The surface that the binder covers on its target, a transposase of the IS30 family from Rhizobiaceae, is mixed: a largely greasy groove formed by helices, a short loop and the edge of some strands, bordered by polar and charged helical residues. The binder is a nanobody. Every structure and every outcome below is computed by a structure prediction model; nothing here is measured in an assay.

Target sequence: MIPLDYRISQRPDFIGDRSQFGHWEGDLLIARRELGDTNVTSLVERKSRYTVMIKNRSRHSRPIIDKIIDAFSPLPAFARQSFTFDRGTEFRGFRALEDGIGARSWFCDPNSPWQKGAVENTNKRIRRFMPGDTDLSNVAQQQLVDLAHHLNSLPRKCLGYKTPAEVFMAHLRECG

Starting nanobody sequence: EVQLVESGGGLVQAGGSLRLSCVASGISISGNILAWYRQPPGNERDWVATISRRGTEYADSVKGRFTVSRDNAKNTLYLQMNSLEPEDTATYYCWDIYNWIWGQGTLVTVSS

Structure prediction before any mutation:
Amino acid sequence: MIPLDYRISQRPDFIGDRSQFGHWEGDLLIARRELGDTNVTSLVERKSRYTVMIKNRSRHSRPIIDKIIDAFSPLPAFARQSFTFDRGTEFRGFRALEDGIGARSWFCDPNSPWQKGAVENTNKRIRRFMPGDTDLSNVAQQQLVDLAHHLNSLPRKCLGYKTPAEVFMAHLRECG
Amino acid sequence: EVQLVESGGGLVQAGGSLRLSCVASGISISGNILAWYRQPPGNERDWVATISRRGTEYADSVKGRFTVSRDNAKNTLYLQMNSLEPEDTATYYCWDIYNWIWGQGTLVTVSS
Repeated sequence: MIPLDYRISQRPDFIGDRSQFGHWEGDLLIARRELGDTNVTSLVERKSRYTVMIKNRSRHSRPIIDKIIDAFSPLPAFARQSFTFDRGTEFRGFRALEDGIGARSWFCDPNSPWQKGAVENTNKRIRRFMPGDTDLSNVAQQQLVDLAHHLNSLPRKCLGYKTPAEVFMAHLRECG
Repeated sequence: EVQLVESGGGLVQAGGSLRLSCVASGISISGNILAWYRQPPGNERDWVATISRRGTEYADSVKGRFTVSRDNAKNTLYLQMNSLEPEDTATYYCWDIYNWIWGQGTLVTVSS
């Protein structure tokens, strides 16, 4: 059960309105059960729509969280302030994010995908390239990097036709 | 395999110069947004400079002293550091944000 103080109702309003940089949404892309436990963490920075994708060989929470820590630990703290997840058991290791990189976790209400709208939108884009019947065990991490690169280099109307990469880097420069 | 490898760091006296290199392999740097960051001892990584198709940008603390450039034929990003000060002492990293990859870092020590 997710503690009350980690539930999205307790998240400060400034994170919810996407006005501040460094707040991420996370979700898992899971293959059909017969294709095994391989899955992909998709992470989207809320202000810039910047996307990071990480391959996992297991649905166990601690290895999944550890890979997020490894991917984000090189960033300055202002760029990795919080992560918002659904209440999946795969994110039950969330305290390790705070211990490892100081990032606060927030958990959506059940059956409330609009509370993670940026990552849900990005997952739809990802699924065009990796439909639900994709055997994720056959997808190398570099292929996920290449797909994220493609998505991060597309101009977005919601960003005034700038790319997620351009907006993300601009914020890194302003706060550093 | 994609990697970035920094080199050119070392010990230099205040007022001196160094040129750092970041060699990319497995990707082309042409057209990418690339950055230099530095991590002073005991501190977080700080932004130093960015190069993109739109040009170059610099942190205020290094403007006029540092120049970022790239050589697409050699697939290499450079940081020319002039008029070095002890406050420039740090491990310097290059970063390709599209590929989400950092180099291993190269240490610059500026002595008074």

Residues are numbered sequentially along each chain, not by an antibody scheme. On the target, the strand residues W24, Y50 and V52 lie near helix residues A71 and F72 and the loop P74 to P76. F168, M169 and L172 add further greasy helical surface. Q142, V145, H149, N152 and S153 line another helix, while A165 and E166 sit beside it. The starting binder meets this site mainly through CDR3, with help from CDR1, CDR2 and the framework. It is the first incumbent, and each design below changes the incumbent of its moment.

### Design 1: I97V

In simulations of the complex with the target, the I97V variant is predicted to bind more favorably than the incumbent. Residue 97 is in the binder's CDR3. As isoleucine, it rests against target M169 while its backbone hydrogen-bonds to target Y50. Valine keeps both contacts and also touches Y50 with its side chain. A plausible reason is size: the slightly smaller greasy side chain may suit this spot better. I97V becomes the incumbent.

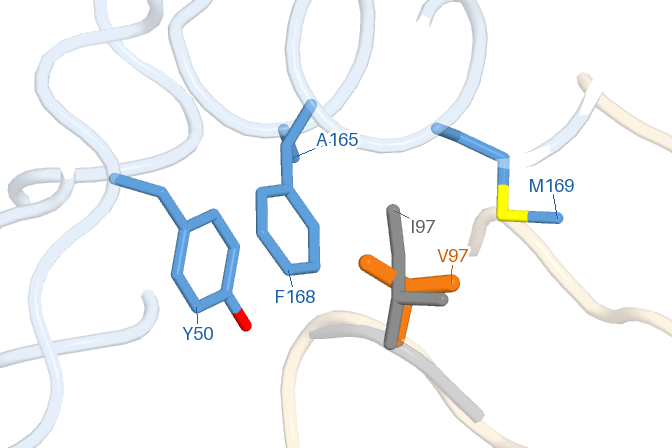
Close-up of I97V, with the old side chain in gray, the new one in orange and target residues Y50, A165, F168 and M169 in blue. These views use one predicted model apiece and draw its polar contacts as dashes; the text goes by what most predictions agree on, which may be fewer bonds.

### Design 2: W95I

Within the binder, the W95I change is predicted to decrease affinity for the target. W95, in CDR3, lies against target L75 and L172. Isoleucine holds no lasting contact with the target. Neighboring binder residues pick up some contacts: Y37 reaches L172, W102 reaches L75, and R45 hydrogen-bonds to the backbone of P74. The likely reason is that isoleucine, smaller and not aromatic, leaves too much of this greasy patch uncovered. The I97V design remains the incumbent.

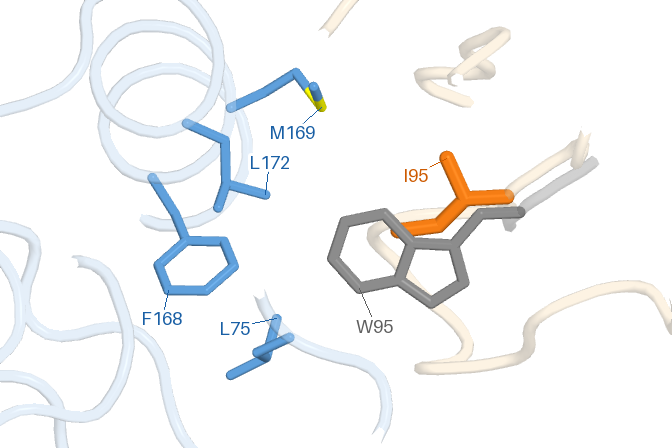
Close-up of W95I, showing target residues L75, F168, M169 and L172.

### Design 3: W100L

Binding is evaluated computationally for W100L, which hurts predicted binding badly. W100, at the heart of CDR3, fills the groove between target W24, Y50, V52, F72, L75 and F168, and its side chain hydrogen-bonds to the backbone of A71. With leucine, the model no longer places the binder reliably, so no new contacts can be read. Leucine is greasy too, but it is smaller and cannot form a hydrogen bond through its side chain, which probably accounts for the loss. The incumbent is unchanged.

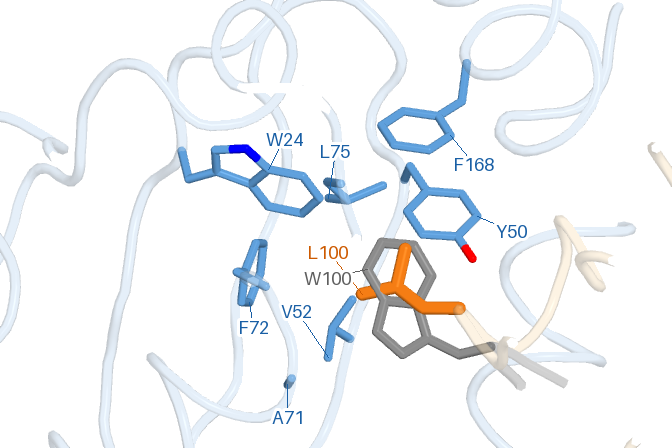
Close-up of W100L, showing target residues W24, Y50, V52, A71, F72, L75 and F168.

### Design 4: Y98N

In simulations of the complex with the target, the Y98N variant is predicted to bind more favorably than the incumbent. In CDR3, Y98 spreads over target H149, N152, S153 and A165. Asparagine touches less of the surface, keeping H149, but it gains a hydrogen bond to S153. Neighboring V97 gives up its side-chain contact with Y50. The improvement suggests that a compact polar group suits this polar stretch of helix better than a bulky ring. Y98N is carried forward alongside I97V.

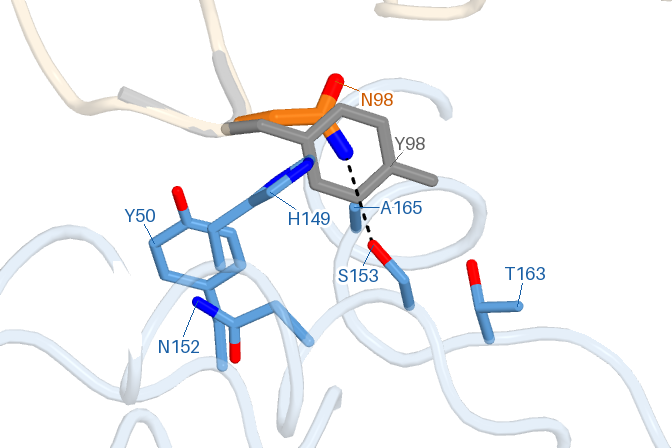
Close-up of Y98N, showing target residues Y50, H149, N152, S153, T163 and A165.

### Design 5: N98P

Within the binder, the N98P change sharply decreases the predicted affinity for the target. The incumbent's N98 touches target H149 and hydrogen-bonds to S153. Proline still touches H149 and adds A165, but the bond to S153 is gone. Its side chain has no hydrogen-bonding group, so the lost polar contact is a reasonable explanation, though perhaps not a complete one for so large a drop. N98 stays in the incumbent.

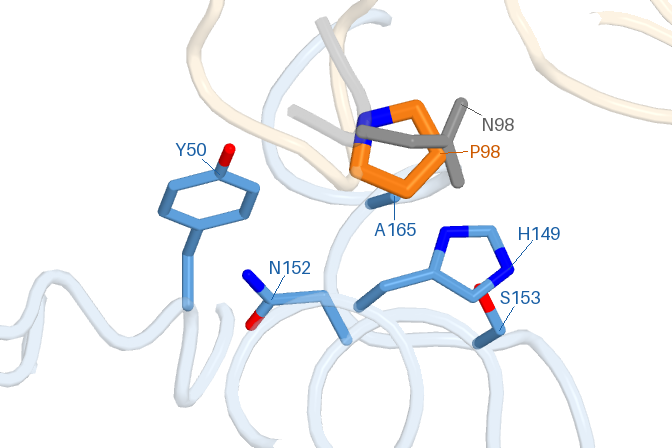
Close-up of N98P, showing target residues Y50, H149, N152, S153 and A165.

### Design 6: N99R

Binding is evaluated computationally for N99R, which helps predicted binding by a large margin. N99, in CDR3, touches only V145 on the target. Arginine keeps that contact and extends to H149. Elsewhere in the binder, N32 now hydrogen-bonds to H149 and W100 also touches A71. The longer side chain plausibly explains the added reach, while the changes at N32 and W100 may contribute as well. N99R joins I97V and Y98N in the incumbent.

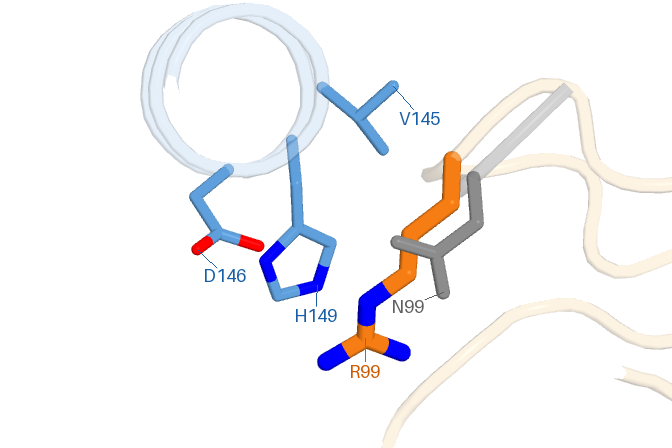
Close-up of N99R, showing target residues V145, D146 and H149.

### Design 7: N98I

In simulations of the complex with the target, the N98I variant is predicted to bind far less favorably than the incumbent. N98 now touches H149, hydrogen-bonds to S153, and makes a further hydrogen bond to N152 through its backbone. With isoleucine, the predicted placement is too uncertain to assign contacts. The side chain is greasy and cannot hydrogen-bond, a poor match for the polar target residues here, and this is the likeliest reason for the loss. Asparagine is retained.

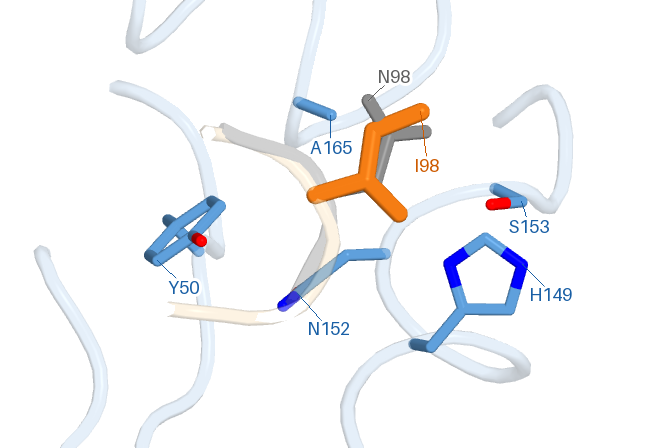
Close-up of N98I, showing target residues Y50, H149, N152, S153 and A165.

### Design 8: S52D

Within the binder, the S52D change leaves the predicted affinity for the target about the same. S52 is in CDR2 and has no lasting contact with the target; neither does the aspartate that replaces it. One thing does shift: binder R54 loses its salt bridge with target E166. The new negative charge may draw R54 away, but the contacts do not establish this. The incumbent is kept.

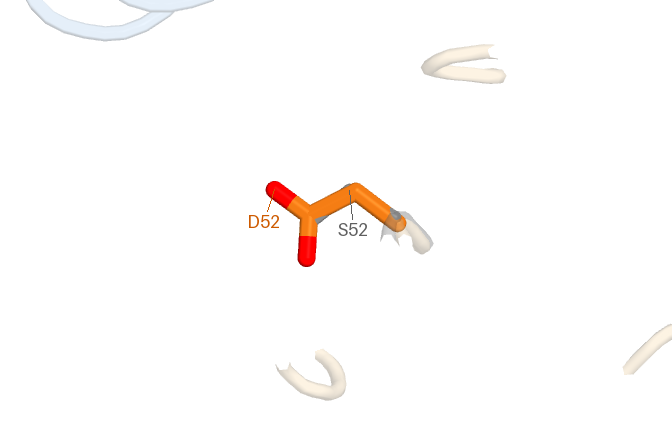
Close-up of S52D, where no target residue is close enough to be drawn.

### Design 9: R99Y

Binding is evaluated computationally for R99Y, which hurts predicted binding. R99 lies against target V145 and H149, and tyrosine touches the same two residues. The only contact lost is the one between W100 and A71. Since the direct contacts are so alike, they do not explain the result by themselves; the missing positive charge is one candidate. R99 stays in the incumbent.

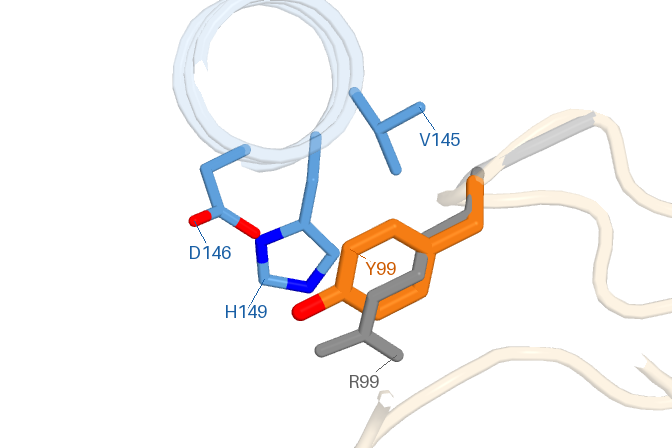
Close-up of R99Y, showing target residues V145, D146 and H149.

### Design 10: R99M

In simulations of the complex with the target, the R99M variant is predicted to bind less favorably than the incumbent. Methionine, long and flexible but uncharged, also keeps the contacts with target V145 and H149. The hydrogen bond from binder N32 to H149 disappears, as does W100's contact with A71. As with tyrosine, the side chain covers the same residues without arginine's charge, so charge again looks like a plausible factor. The incumbent still carries R99.

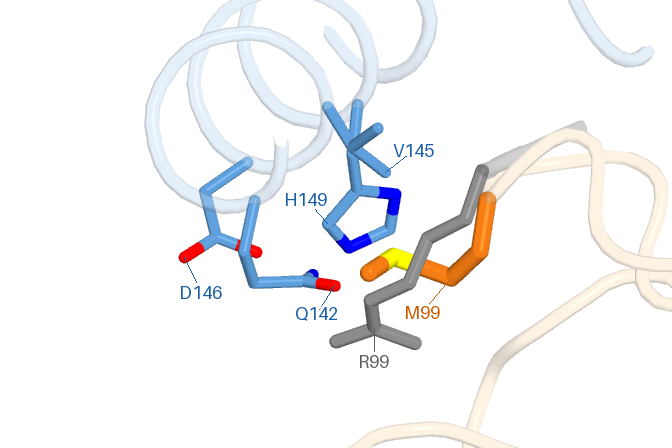
Close-up of R99M, showing target residues Q142, V145, D146 and H149.

### Design 11: W95F

Within the binder, the W95F change leaves the predicted affinity for the target about the same. W95 covers target L75 and L172, whereas phenylalanine makes only a marginal contact with L172. The thinner contact would suggest a loss that the prediction does not show. Phenylalanine is still aromatic, unlike the isoleucine tried here earlier, and that may be what matters. With no gain, W95 is kept.

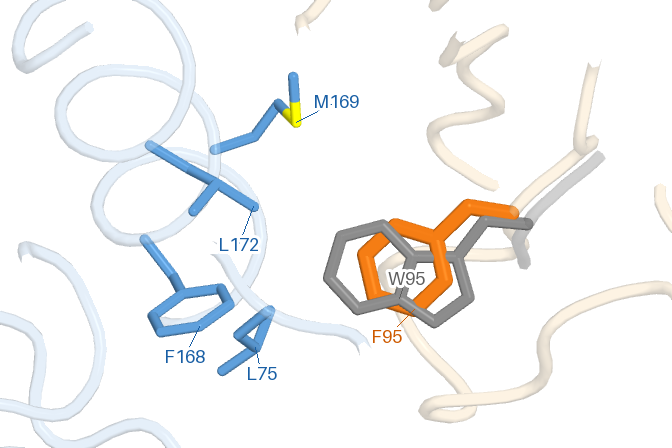
Close-up of W95F, showing target residues L75, F168, M169 and L172.

### Design 12: A35L

Binding is evaluated computationally for A35L, which hurts predicted binding badly. A35, in CDR1, only grazes target M169. Leucine makes fuller contact with M169, and elsewhere R99 forms a salt bridge with D146, R45 hydrogen-bonds to the backbone of P74, and T50 touches M169. Against this, Y37 and W47 lose M169, and N32 loses its bond to H149. The bulkier side chain probably displaces its neighbors. A35 remains.

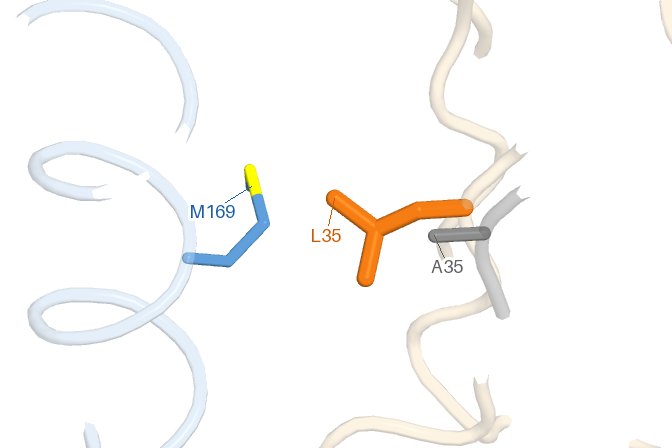
Close-up of A35L, showing target residue M169.

### Design 13: R54L

In simulations of the complex with the target, the R54L variant is predicted to bind about as favorably as the incumbent. R54, in CDR2, forms a salt bridge with target E166; leucine, having no charge, forms none and finds no lasting contact of its own. The bridge therefore seems to add little to predicted binding, though the contacts do not show why. The incumbent keeps R54.

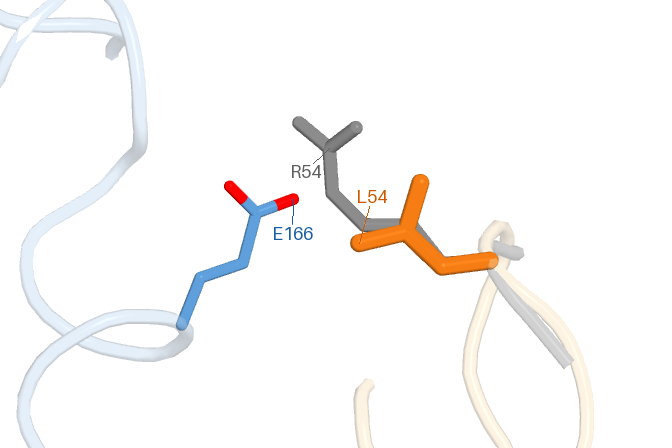
Close-up of R54L, showing target residue E166.

### Design 14: A35M

Within the binder, the A35M change sharply decreases the predicted affinity for the target. Methionine reaches both M169 and L172, more than alanine does, and R99 gains a hydrogen bond to H149. Yet Y37 and W47 again lose M169, and N32 again loses H149. As with leucine, added size at this position appears to cost more than its own contacts return. The incumbent stands.

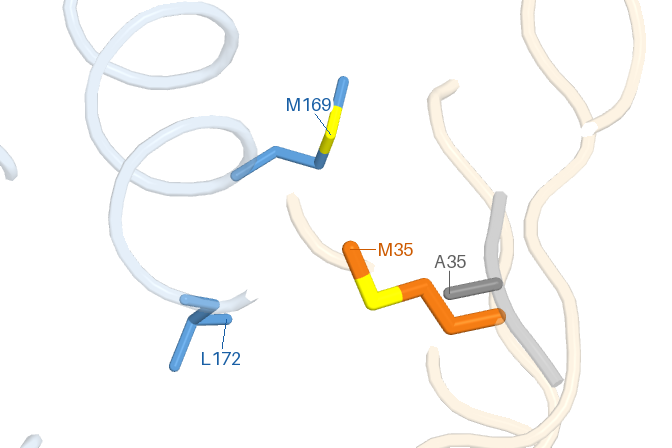
Close-up of A35M, showing target residues M169 and L172.

### Design 15: I33R

Binding is evaluated computationally for I33R, which hurts predicted binding badly. I33, in CDR1, nestles against target A165, E166 and M169. With arginine, the model gives no dependable placement, so its contacts cannot be described. E166 might seem to invite a positive charge, but A165 and M169 are nonpolar, and a large charged group is probably a poor replacement for isoleucine among them. I33 is retained.

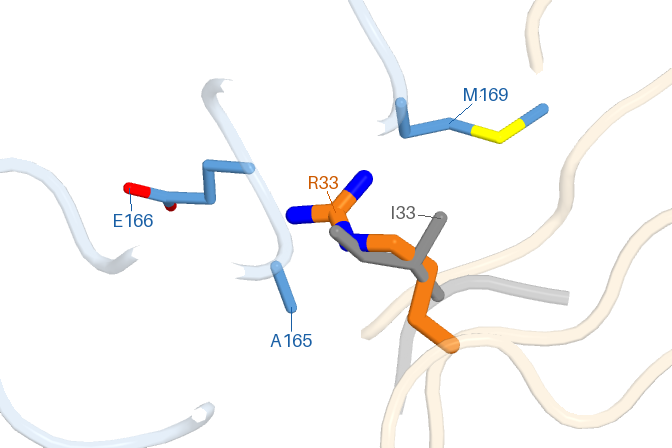
Close-up of I33R, showing target residues A165, E166 and M169.

### The final design and what the target wants

The best design overall is the incumbent set by N99R, which combines I97V, Y98N and N99R. It is predicted to bind far better than the starting nanobody, with a confidently modelled interface.

Final nanobody sequence: EVQLVESGGGLVQAGGSLRLSCVASGISISGNILAWYRQPPGNERDWVATISRRGTEYADSVKGRFTVSRDNAKNTLYLQMNSLEPEDTATYYCWDVNRWIWGQGTLVTVSS

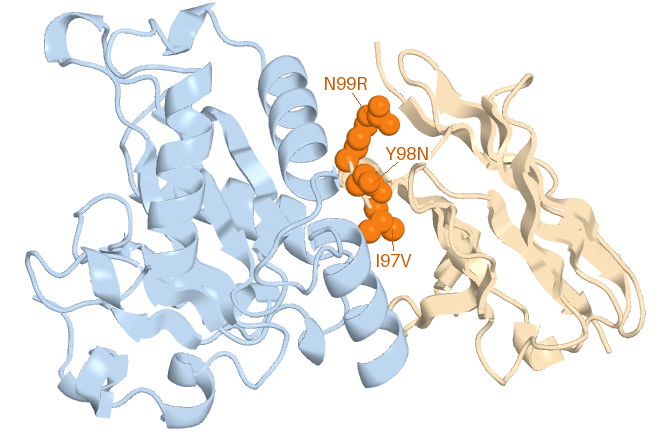
The whole final complex, with the target in pale blue, the binder in pale orange and the side chains that differ from the start as orange spheres.

For this target, the predictions favor a CDR3 that fills the greasy groove and then turns polar along the neighboring helix. Position 100 carries the center: tryptophan is favored, and leucine, the only alternative tried, is not. Position 95 favors an aromatic side chain, with tryptophan and phenylalanine about equal and isoleucine worse. At 97, valine is preferred to isoleucine.

Facing H149 and S153, position 98 favors asparagine, small and able to hydrogen-bond, over tyrosine, proline or isoleucine. At 99, arginine outperforms asparagine, tyrosine and methionine in the predictions; its length and charge together may be the reason, since neither tyrosine nor methionine matches it despite touching the same residues.

In CDR1, the predictions favor greasy isoleucine over arginine at 33, and small alanine over leucine or methionine at 35, where bulk coincides with lost contacts nearby. CDR2 looks more forgiving: the edits at 52 and 54 make little predicted difference, even when the salt bridge to E166 is lost. What to avoid, then, is shrinking the central tryptophan, putting isoleucine or proline at 98, and crowding position 35. More contact at one residue does not guarantee better predicted binding.